A nanobody against an Albugo thioredoxin domain

The target was a thioredoxin domain-containing protein from Albugo, and the binder was a nanobody.

Target sequence: MMEVSQSVKDADHWNQILAISEQKLVVVDLHKSWCGPCKIMEPTYKRLIAEIENAQERLLFVSLDQSMLLIETENTPSCKPRFLLFRERKPIVEIAGANAPKLEFLVRQHCPSLKSNDEDP

Starting nanobody: EVQLVESGGGLVQPGGSLRLSCAASGRTSSIYIMGWFRQAPGKGRELVASISWRSGRTYYPDSVEGRFTISRDNAKRMVYLQMNSLRAEDTAVYYCAAEDSRGGFGLADYWGQGTQVTVSS

Here is the predicted structure of the unmutated complex.
Amino acid sequence: MMEVSQSVKDADHWNQILAISEQKLVVVDLHKSWCGPCKIMEPTYKRLIAEIENAQERLLFVSLDQSMLLIETENTPSCKPRFLLFRERKPIVEIAGANAPKLEFLVRQHCPSLKSNDEDP
Amino acid sequence: EVQLVESGGGLVQPGGSLRLSCAASGRTSSIYIMGWFRQAPGKGRELVASISWRSGRTYYPDSVEGRFTISRDNAKRMVYLQMNSLRAEDTAVYYCAAEDSRGGFGLADYWGQGTQVTVSS
């Protein structure tokens, strides 16, 4: 089975992901090193990929270890994940915790269309 | 194309102080953020201080707030970490890191080799 998400390996890989966010919605699982990516969200990723038309061309799931970041991060001993939705190289939405219904709603709301600008706001 | 070299690590008693230095060389004009991470045996790497190169804006997690101070000398291309009121829990390898202005979202592009800090009586 193909993996539904990929881990950011290094700065070059992250820059490629940022470039992809100009064409797709990128969902980033921002996690602590000792916790790893949030595995309980994988069924939600699979459902979104299956239900969203042309998902492979509109949507990308990645995980990012916060120990790679020089900016403010959440430092409690909790493994509560943070999800960031990226478009156009910028985070546009943040979701606290493994909130599958909220993630699904926001992914569907922000997932870009392919060949058309006919979607309502 | 940017090299980072740490110095100033060593053995110190609890309650003592150390000052770490990080010398940056190469294409340092592209540096946007610099900072310090630490990694204790058996634990994940964690950010302990960062400073924006242009604005001087700093960040500290709660675990070191009030005890550690990051500063910079742009002319000498140096970043310093003043560590006061050291505790056994501060024992770790300390790494200098920097983000290239092209990286985005604070992800560290360059890393030093690390310097050992040991707090023990």
């Amino acid at each position: 089975m193909m993996e539904v998400s990929q881990s950011v390996k290094d700065a070059d890989h992250w820059n490629q992901i940022l470039a992809i966010s100009e064409q797709k919605l990128v969902v980033v699982d921002l996690h602590k090193s000792w916790c790893g990516p949030c595995k309980i969200m994988e069924p939600t990723y699979k459902r979104l990929i299956a239900e969203i038309e042309n998902a492979q061309e509109r949507l990308l799931f990645v995980s990012l270890d916060q120990s790679m970041l020089l900016i403010e991060t959440e430092n409690t001993p909790s493994c509560k994940p943070r999800f960031l939705l990226f478009r156009e190289r910028k985070p546009i939405v943040e979701i606290a915790g493994a909130n599958a219904p909220k993630l699904e709603f926001l992914v569907r709301q922000h997932c870009p269309s392919l060949k058309s600008n006919d979607e309502d706001p | 194309e940017v090299q980072l070299v740490e110095s100033g690590g060593g053995l110190v008693q609890p309650g003592g102080s150390l000052r770490l230095s990080c010398a940056a060389s190469g294409r340092t004009s592209s540096i946007y953020i610099m900072g310090w991470f630490r990694q204790a045996p058996g634990k994940g790497r964690e950010l302990v201080a960062s400073i924006s190169w242009r604005s001087g804006r700093t960040y500290y997690p709660d675990s070191v707030e009030g005890r550690f101070t990051i500063s910079r000398d742009n002319a000498k291309r140096m970043v310093y970490l003043q560590m006061n009121s050291l505790r056994a829990e501060d024992t770790a390898v300390y790494y200098c890191a920097a983000e290239d202005s092209r990286g985005g979202f604070g992800l560290a592009d360059y890393w030093g080799q690390g310097t050992q800090v040991t707090v023990s009586s």

This account reports computed structures and binding effects, none of them measured. Numbering is sequential along each chain, rather than by an antibody scheme.

The target's site comprised a helix bearing Ala11 and Trp14, strands bearing Leu64, Leu84 and Phe86, and an adjoining stretch from Ser67 to Thr73. The nanobody's CDR3, which includes positions 97 to 109, reached the helix and strands, while its other loops and framework gathered around the target's Leu70.

In the first round, F105W in the binder was expected to lower affinity. Phe105 had sat among the target's Trp14, Leu64, Leu69, Ile71, Leu84, Phe86 and Pro91. Tryptophan gave no reliable pose, perhaps because its larger ring overfilled this hydrophobic pocket.

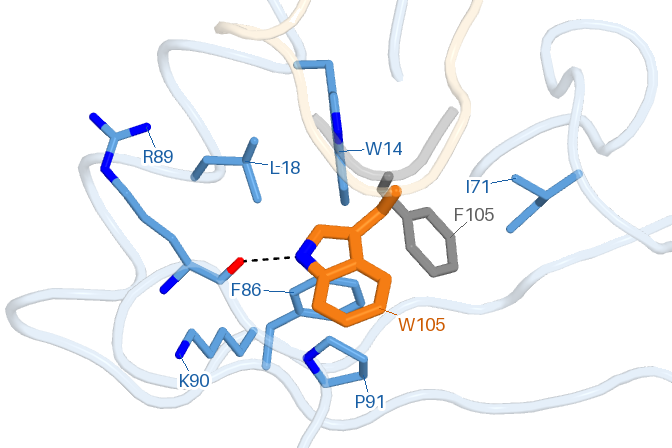
F105W near the target's Trp14, Ile71 and Phe86, with the old side chain gray, the new one orange and target residues blue. Only one of the repeated predictions is pictured each time, with dashes for its possible hydrogen bonds; the text goes by what most predictions agree on, which may be fewer bonds.

G104H/F105I/G106S, compared with the running best, produced about equivalent predicted binding. The binder's two glycines had made backbone hydrogen bonds to the target's Trp14 and Leu70. The variant could not be placed with confidence, so contacts did not explain the tie, and the starting design stayed.

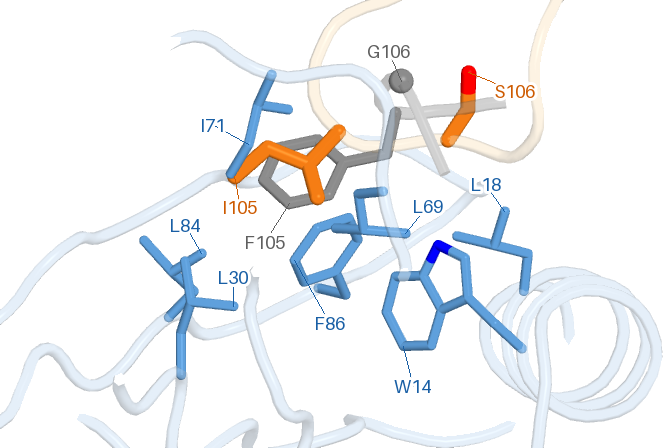
F105I/G106S near the target's Trp14, Leu69 and Phe86.

The bottom line on D109A was greatly improved predicted binding. Asp109 had rested against the target's Ala11, which alanine only grazed, and the binder's Tyr59 lost a hydrogen bond to Thr73. These losses did not explain the gain, though removing a charge from a nonpolar contact may have helped. D109A was carried forward.

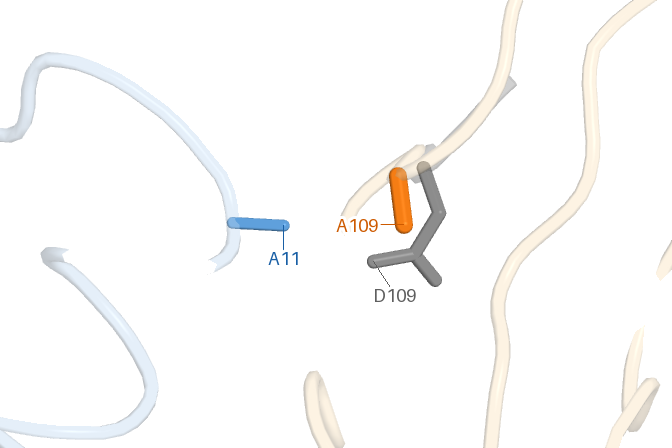
D109A beside the target's Ala11.

As for G106S, the binder ended up binding worse in the model. The backbone hydrogen bond from Gly106 to the target's Leu70 disappeared, the pose shifted, and the binder's Leu47 and Ser50 also released Leu70. Glycine probably allowed a close backbone approach that a side chain hindered.

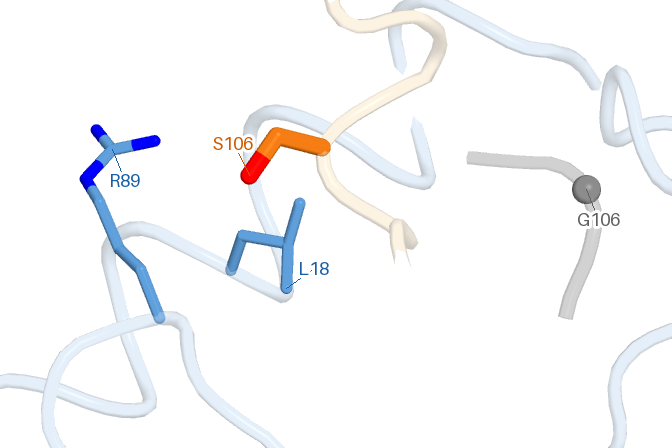
G106S near the target's Leu18 and Arg89, with the old binder laid onto the new pose.

The modelled interface for G104H/F105I was likely worse than that of the running best. His104 lost glycine's hydrogen bond to the target's Trp14 and only brushed Phe86, Arg89 and Pro91. Ile105 still occupied the pocket but missed Leu69, Ile71 and Pro91, which the phenyl ring had reached.

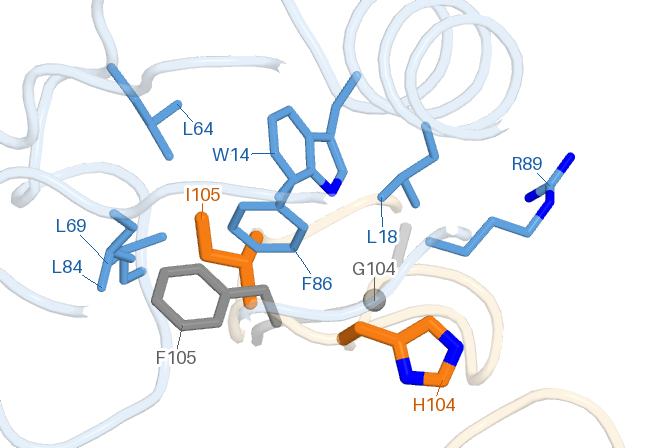
G104H/F105I near the target's Trp14, Phe86 and Arg89.

The predicted verdict on G106L/L107Q/A109F was sharply reduced binding. No dependable pose emerged. The binder's Leu107 had covered the target's Ala11, Trp14, Met68 and Leu69, a nonpolar patch ill suited to glutamine, but added bulk at 106 or 109 could also have been responsible.

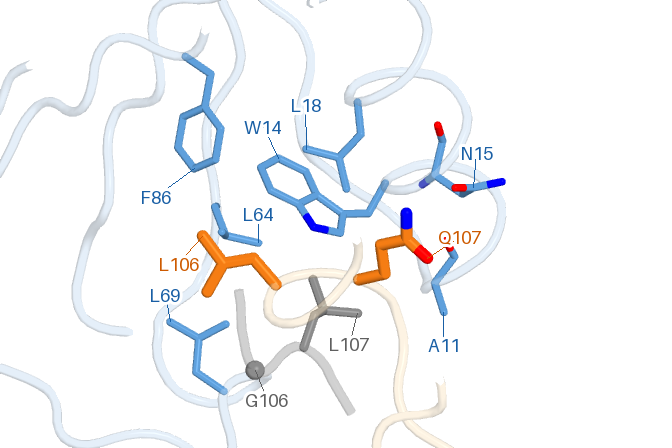
G106L/L107Q near the target's Trp14, Leu18 and Leu69, with the variant laid onto the earlier pose.

G104H/F105I/A108P in the binder was expected to raise affinity. His104 now lay against the target's Phe86, Lys90 and Pro91, while Ile105 met Trp14, Leu30, Leu64, Leu84 and Phe86. Pro108 kept alanine's contact with Leu70 but gave up its backbone hydrogen bond to Met68. Since the other two substitutions had fared worse without it, proline made the difference in this setting, possibly by stiffening the loop. All three were kept.

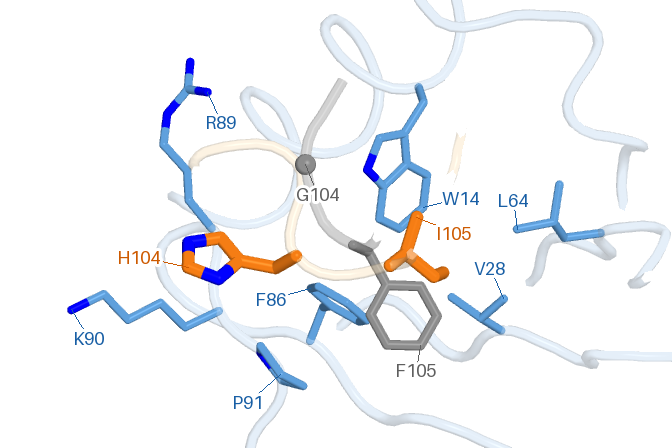
G104H/F105I near the target's Trp14, Phe86, Lys90 and Pro91.

E99D/I105N produced predicted binding roughly equal to that of the running best, which stood. Asp99, like glutamate, hardly met the target's Leu70. Polar Asn105 left the pocket, touching Leu18 and hydrogen bonding through its backbone to Trp14. The pose shifted, and new contacts from the binder's Ile33 and Phe37 may have offset the losses.

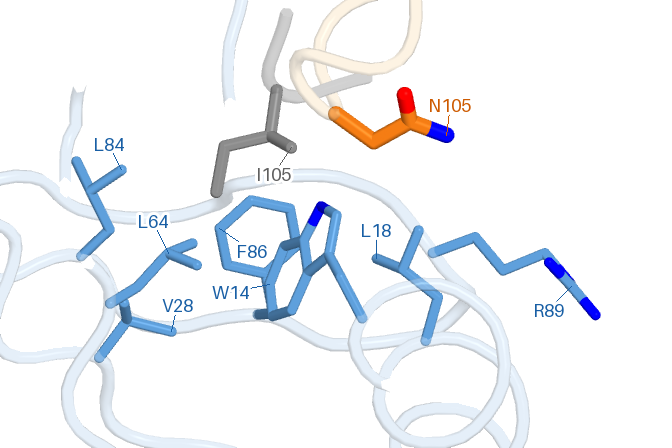
I105N near the target's Trp14, Leu18 and Phe86.

For A97Y/I105W/L107M, the bottom line was much poorer predicted binding. The model gave no trustworthy pose. Tryptophan at 105 again accompanied a loss, but tyrosine at 97, near the target's Leu70, and methionine in place of the well-packed Leu107 could not be excluded as causes.

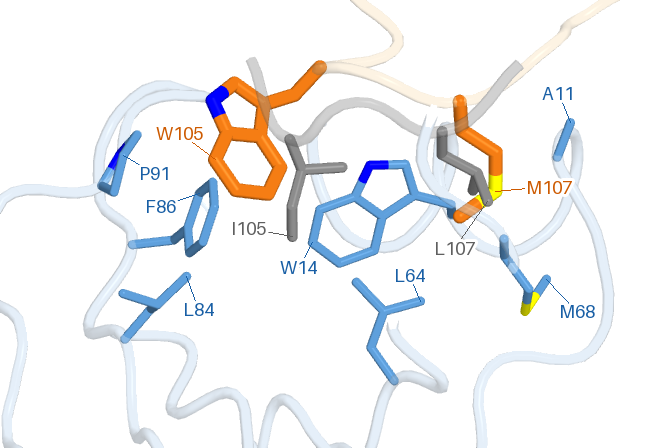
I105W/L107M near the target's Trp14, Met68 and Phe86.

With A97M, the binder ended up binding far worse in the model. Ala97, at the base of CDR3, had only skimmed the target's Leu70, yet methionine left the pose uncertain. Together with the tyrosine variant, this suggested little room for a large side chain there.

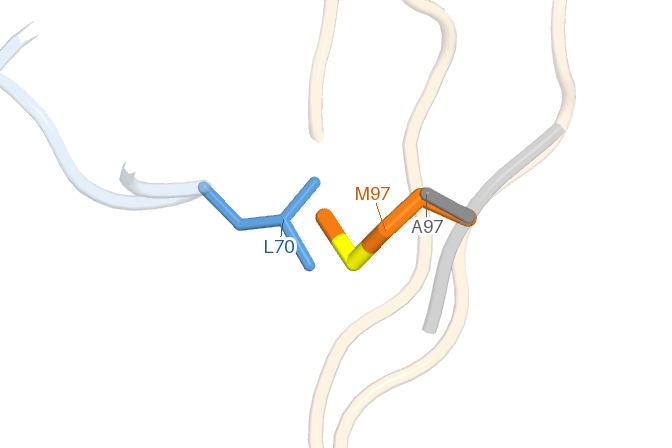
A97M near the target's Leu70, with the variant laid onto the earlier pose.

The computed interface for G103R/L107F was likely worse than that of the running best. Arg103 lost glycine's backbone hydrogen bond to the target's Trp14 and found no lasting partner. Phe107 kept leucine's contacts and added Leu64, but the binder's Leu47 and Ser50 came away from Leu70.

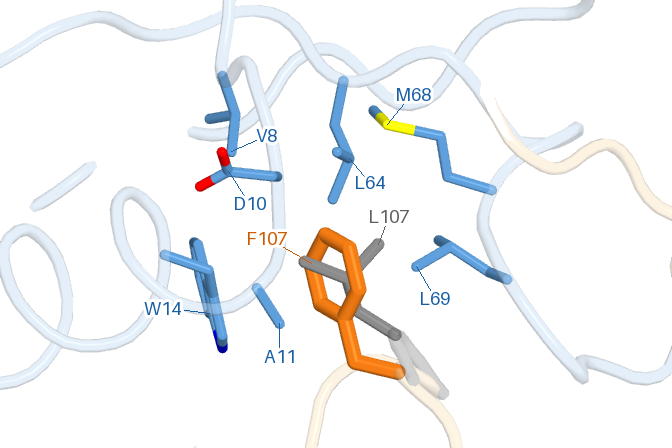
L107F near the target's Trp14, Leu64 and Met68.

The verdict on E99R/P108S was greatly reduced predicted binding. Arg99 went beyond glutamate's faint contact, packing against the target's Leu70 and hydrogen bonding to its backbone. However, Ser108 lost proline's hold on that leucine, the pose shifted, and the framework's Phe37 and Leu47 lost contacts. The new bond apparently did not compensate.

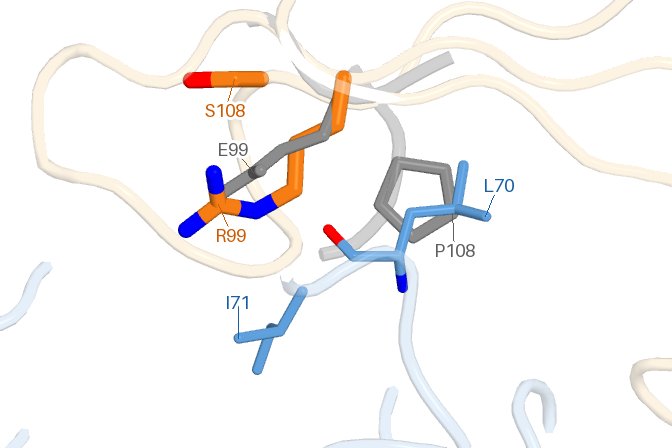
E99R/P108S near the target's Leu70 and Ile71, with the old binder laid onto the new pose.

Y59R/I105L in the binder was expected to lower affinity substantially. In CDR2, arginine traded tyrosine's contact with the target's Glu72 for Ile71 and Thr73, including a hydrogen bond to the Ile71 backbone. Leu105 retained only Trp14 and Phe86, and the binder's Gly103 lost its bond to Trp14. Either substitution could have caused the decline.

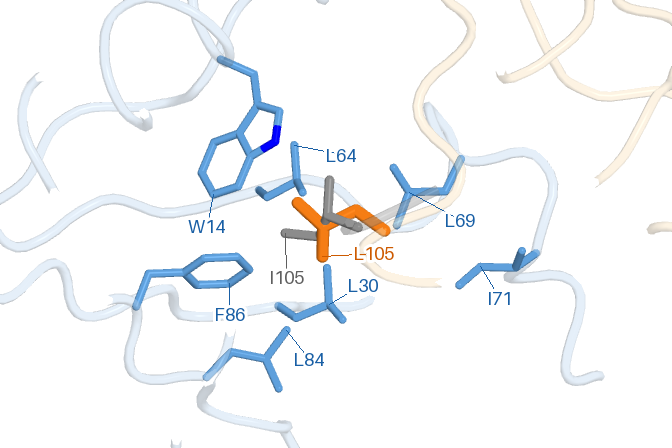
I105L near the target's Trp14, Leu64 and Phe86.

E99G/G103L, compared with the running best, produced tighter predicted binding. Leu103 preserved the backbone hydrogen bond to the target's Trp14 and added packing against Trp14 and Asn15, although the binder's Ile105 lost Leu84 and Phe86. Gly99 remained marginal to Leu70. Covering the indole with a nonpolar side chain plausibly helped, but neither substitution was tested alone. Both were carried forward.

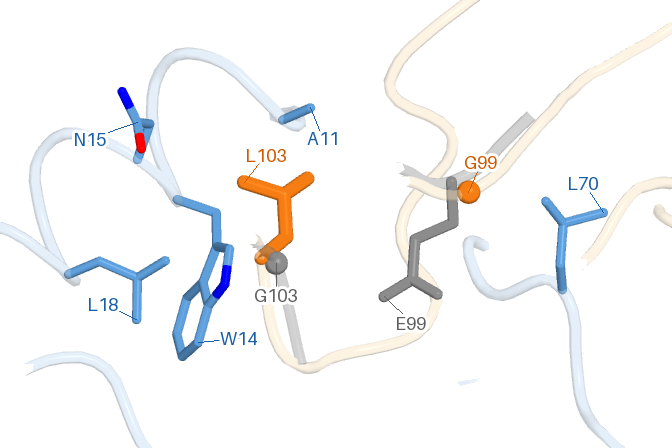
E99G/G103L near the target's Trp14, Asn15 and Leu70.

The bottom line on Y32N/G106I/L107V was far poorer predicted binding. In CDR1, Asn32 gave up tyrosine's slight contact with the target's Glu72. Ile106 lost the backbone bond to Leu70, and the shorter Val107 gained Ala11 but missed Leu64 and Met68. The binder's Leu103 also left Trp14, suggesting a broadly unseated loop.

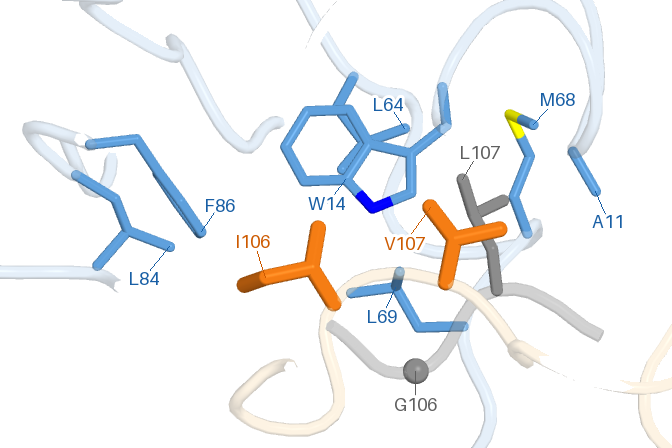
G106I/L107V near the target's Trp14, Met68 and Leu69.

As for G99A/H104N/L107I, the binder was predicted to bind about as well as before, and the running best stood. Ala99 stayed peripheral. Asn104 kept the target's Pro91 and exchanged Lys90 for a hydrogen bond to the Arg89 backbone. Ile107 swapped Leu64 and Met68 for Asp10 and Ala11. These trades may have balanced.

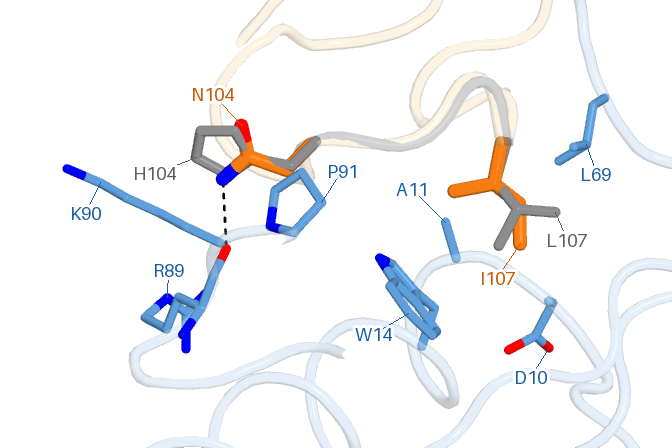
H104N/L107I near the target's Ala11, Trp14, Arg89 and Pro91.

The modelled interface for R57S was likely equal to that of the running best, so it was not adopted. In CDR2, arginine had just reached the target's Thr73, and serine just reached Glu72. This rim position seemed to contribute little.

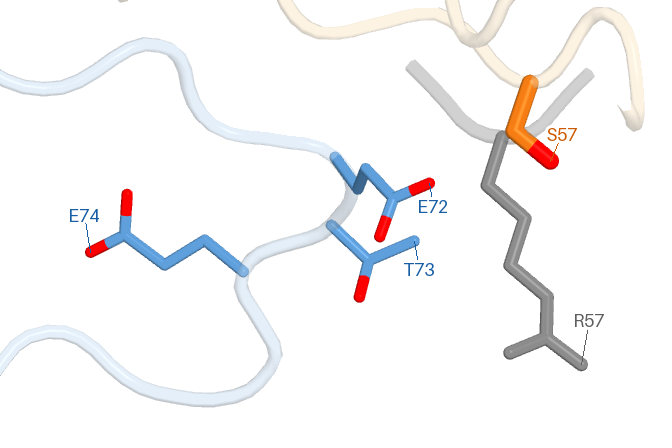
R57S near the target's Glu72, Thr73 and Glu74.

The predicted verdict on Y59N/L107I/P108F was strongly reduced binding. No credible pose was found. Ile107 had been tolerated in another combination, so suspicion fell on removing the binder's Tyr59 from the target's Ile71, or on replacing compact proline with phenylalanine beside Leu70.

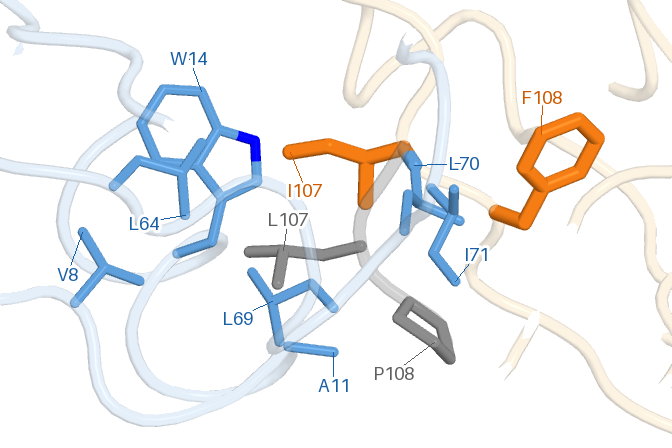
L107I/P108F near the target's Trp14, Leu69 and Leu70.

The overall best design carried E99G/G103L/G104H/F105I/A108P/D109A. It was predicted to bind far better than the start, and its interface was modelled with confidence.

Final nanobody: EVQLVESGGGLVQPGGSLRLSCAASGRTSSIYIMGWFRQAPGKGRELVASISWRSGRTYYPDSVEGRFTISRDNAKRMVYLQMNSLRAEDTAVYYCAAGDSRLHIGLPAYWGQGTQVTVSS

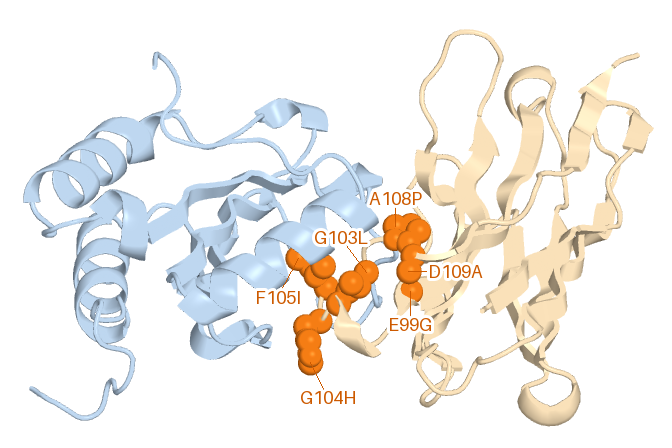
The final complex, with the target pale blue, the binder pale orange and side chains differing from the start as orange spheres.

The predictions favored a binder that held two hydrophobic features of the target, Trp14 and Leu70. Trp14 was enclosed by the binder's aliphatic Leu103, Ile105 and Leu107, with histidine or asparagine at 104 lying alongside near the target's Pro91. Leu70 was surrounded by the binder's Ile33, Phe37, Leu47 and Pro108, and was hydrogen bonded to the backbone of Gly106. The binder's Ser50 and Tyr59 held the neighboring Ile71.

The models preferred glycine at binder position 106, proline at 108 alongside His104 and Ile105, and alanine over aspartate at 109. The best design also had small residues at 97 and 99. The changes to avoid were bulk at 97, tryptophan at 105 and side chains at 106. Arginine at 59, 99 or 103 appeared only in losing combinations, which made it a weaker warning.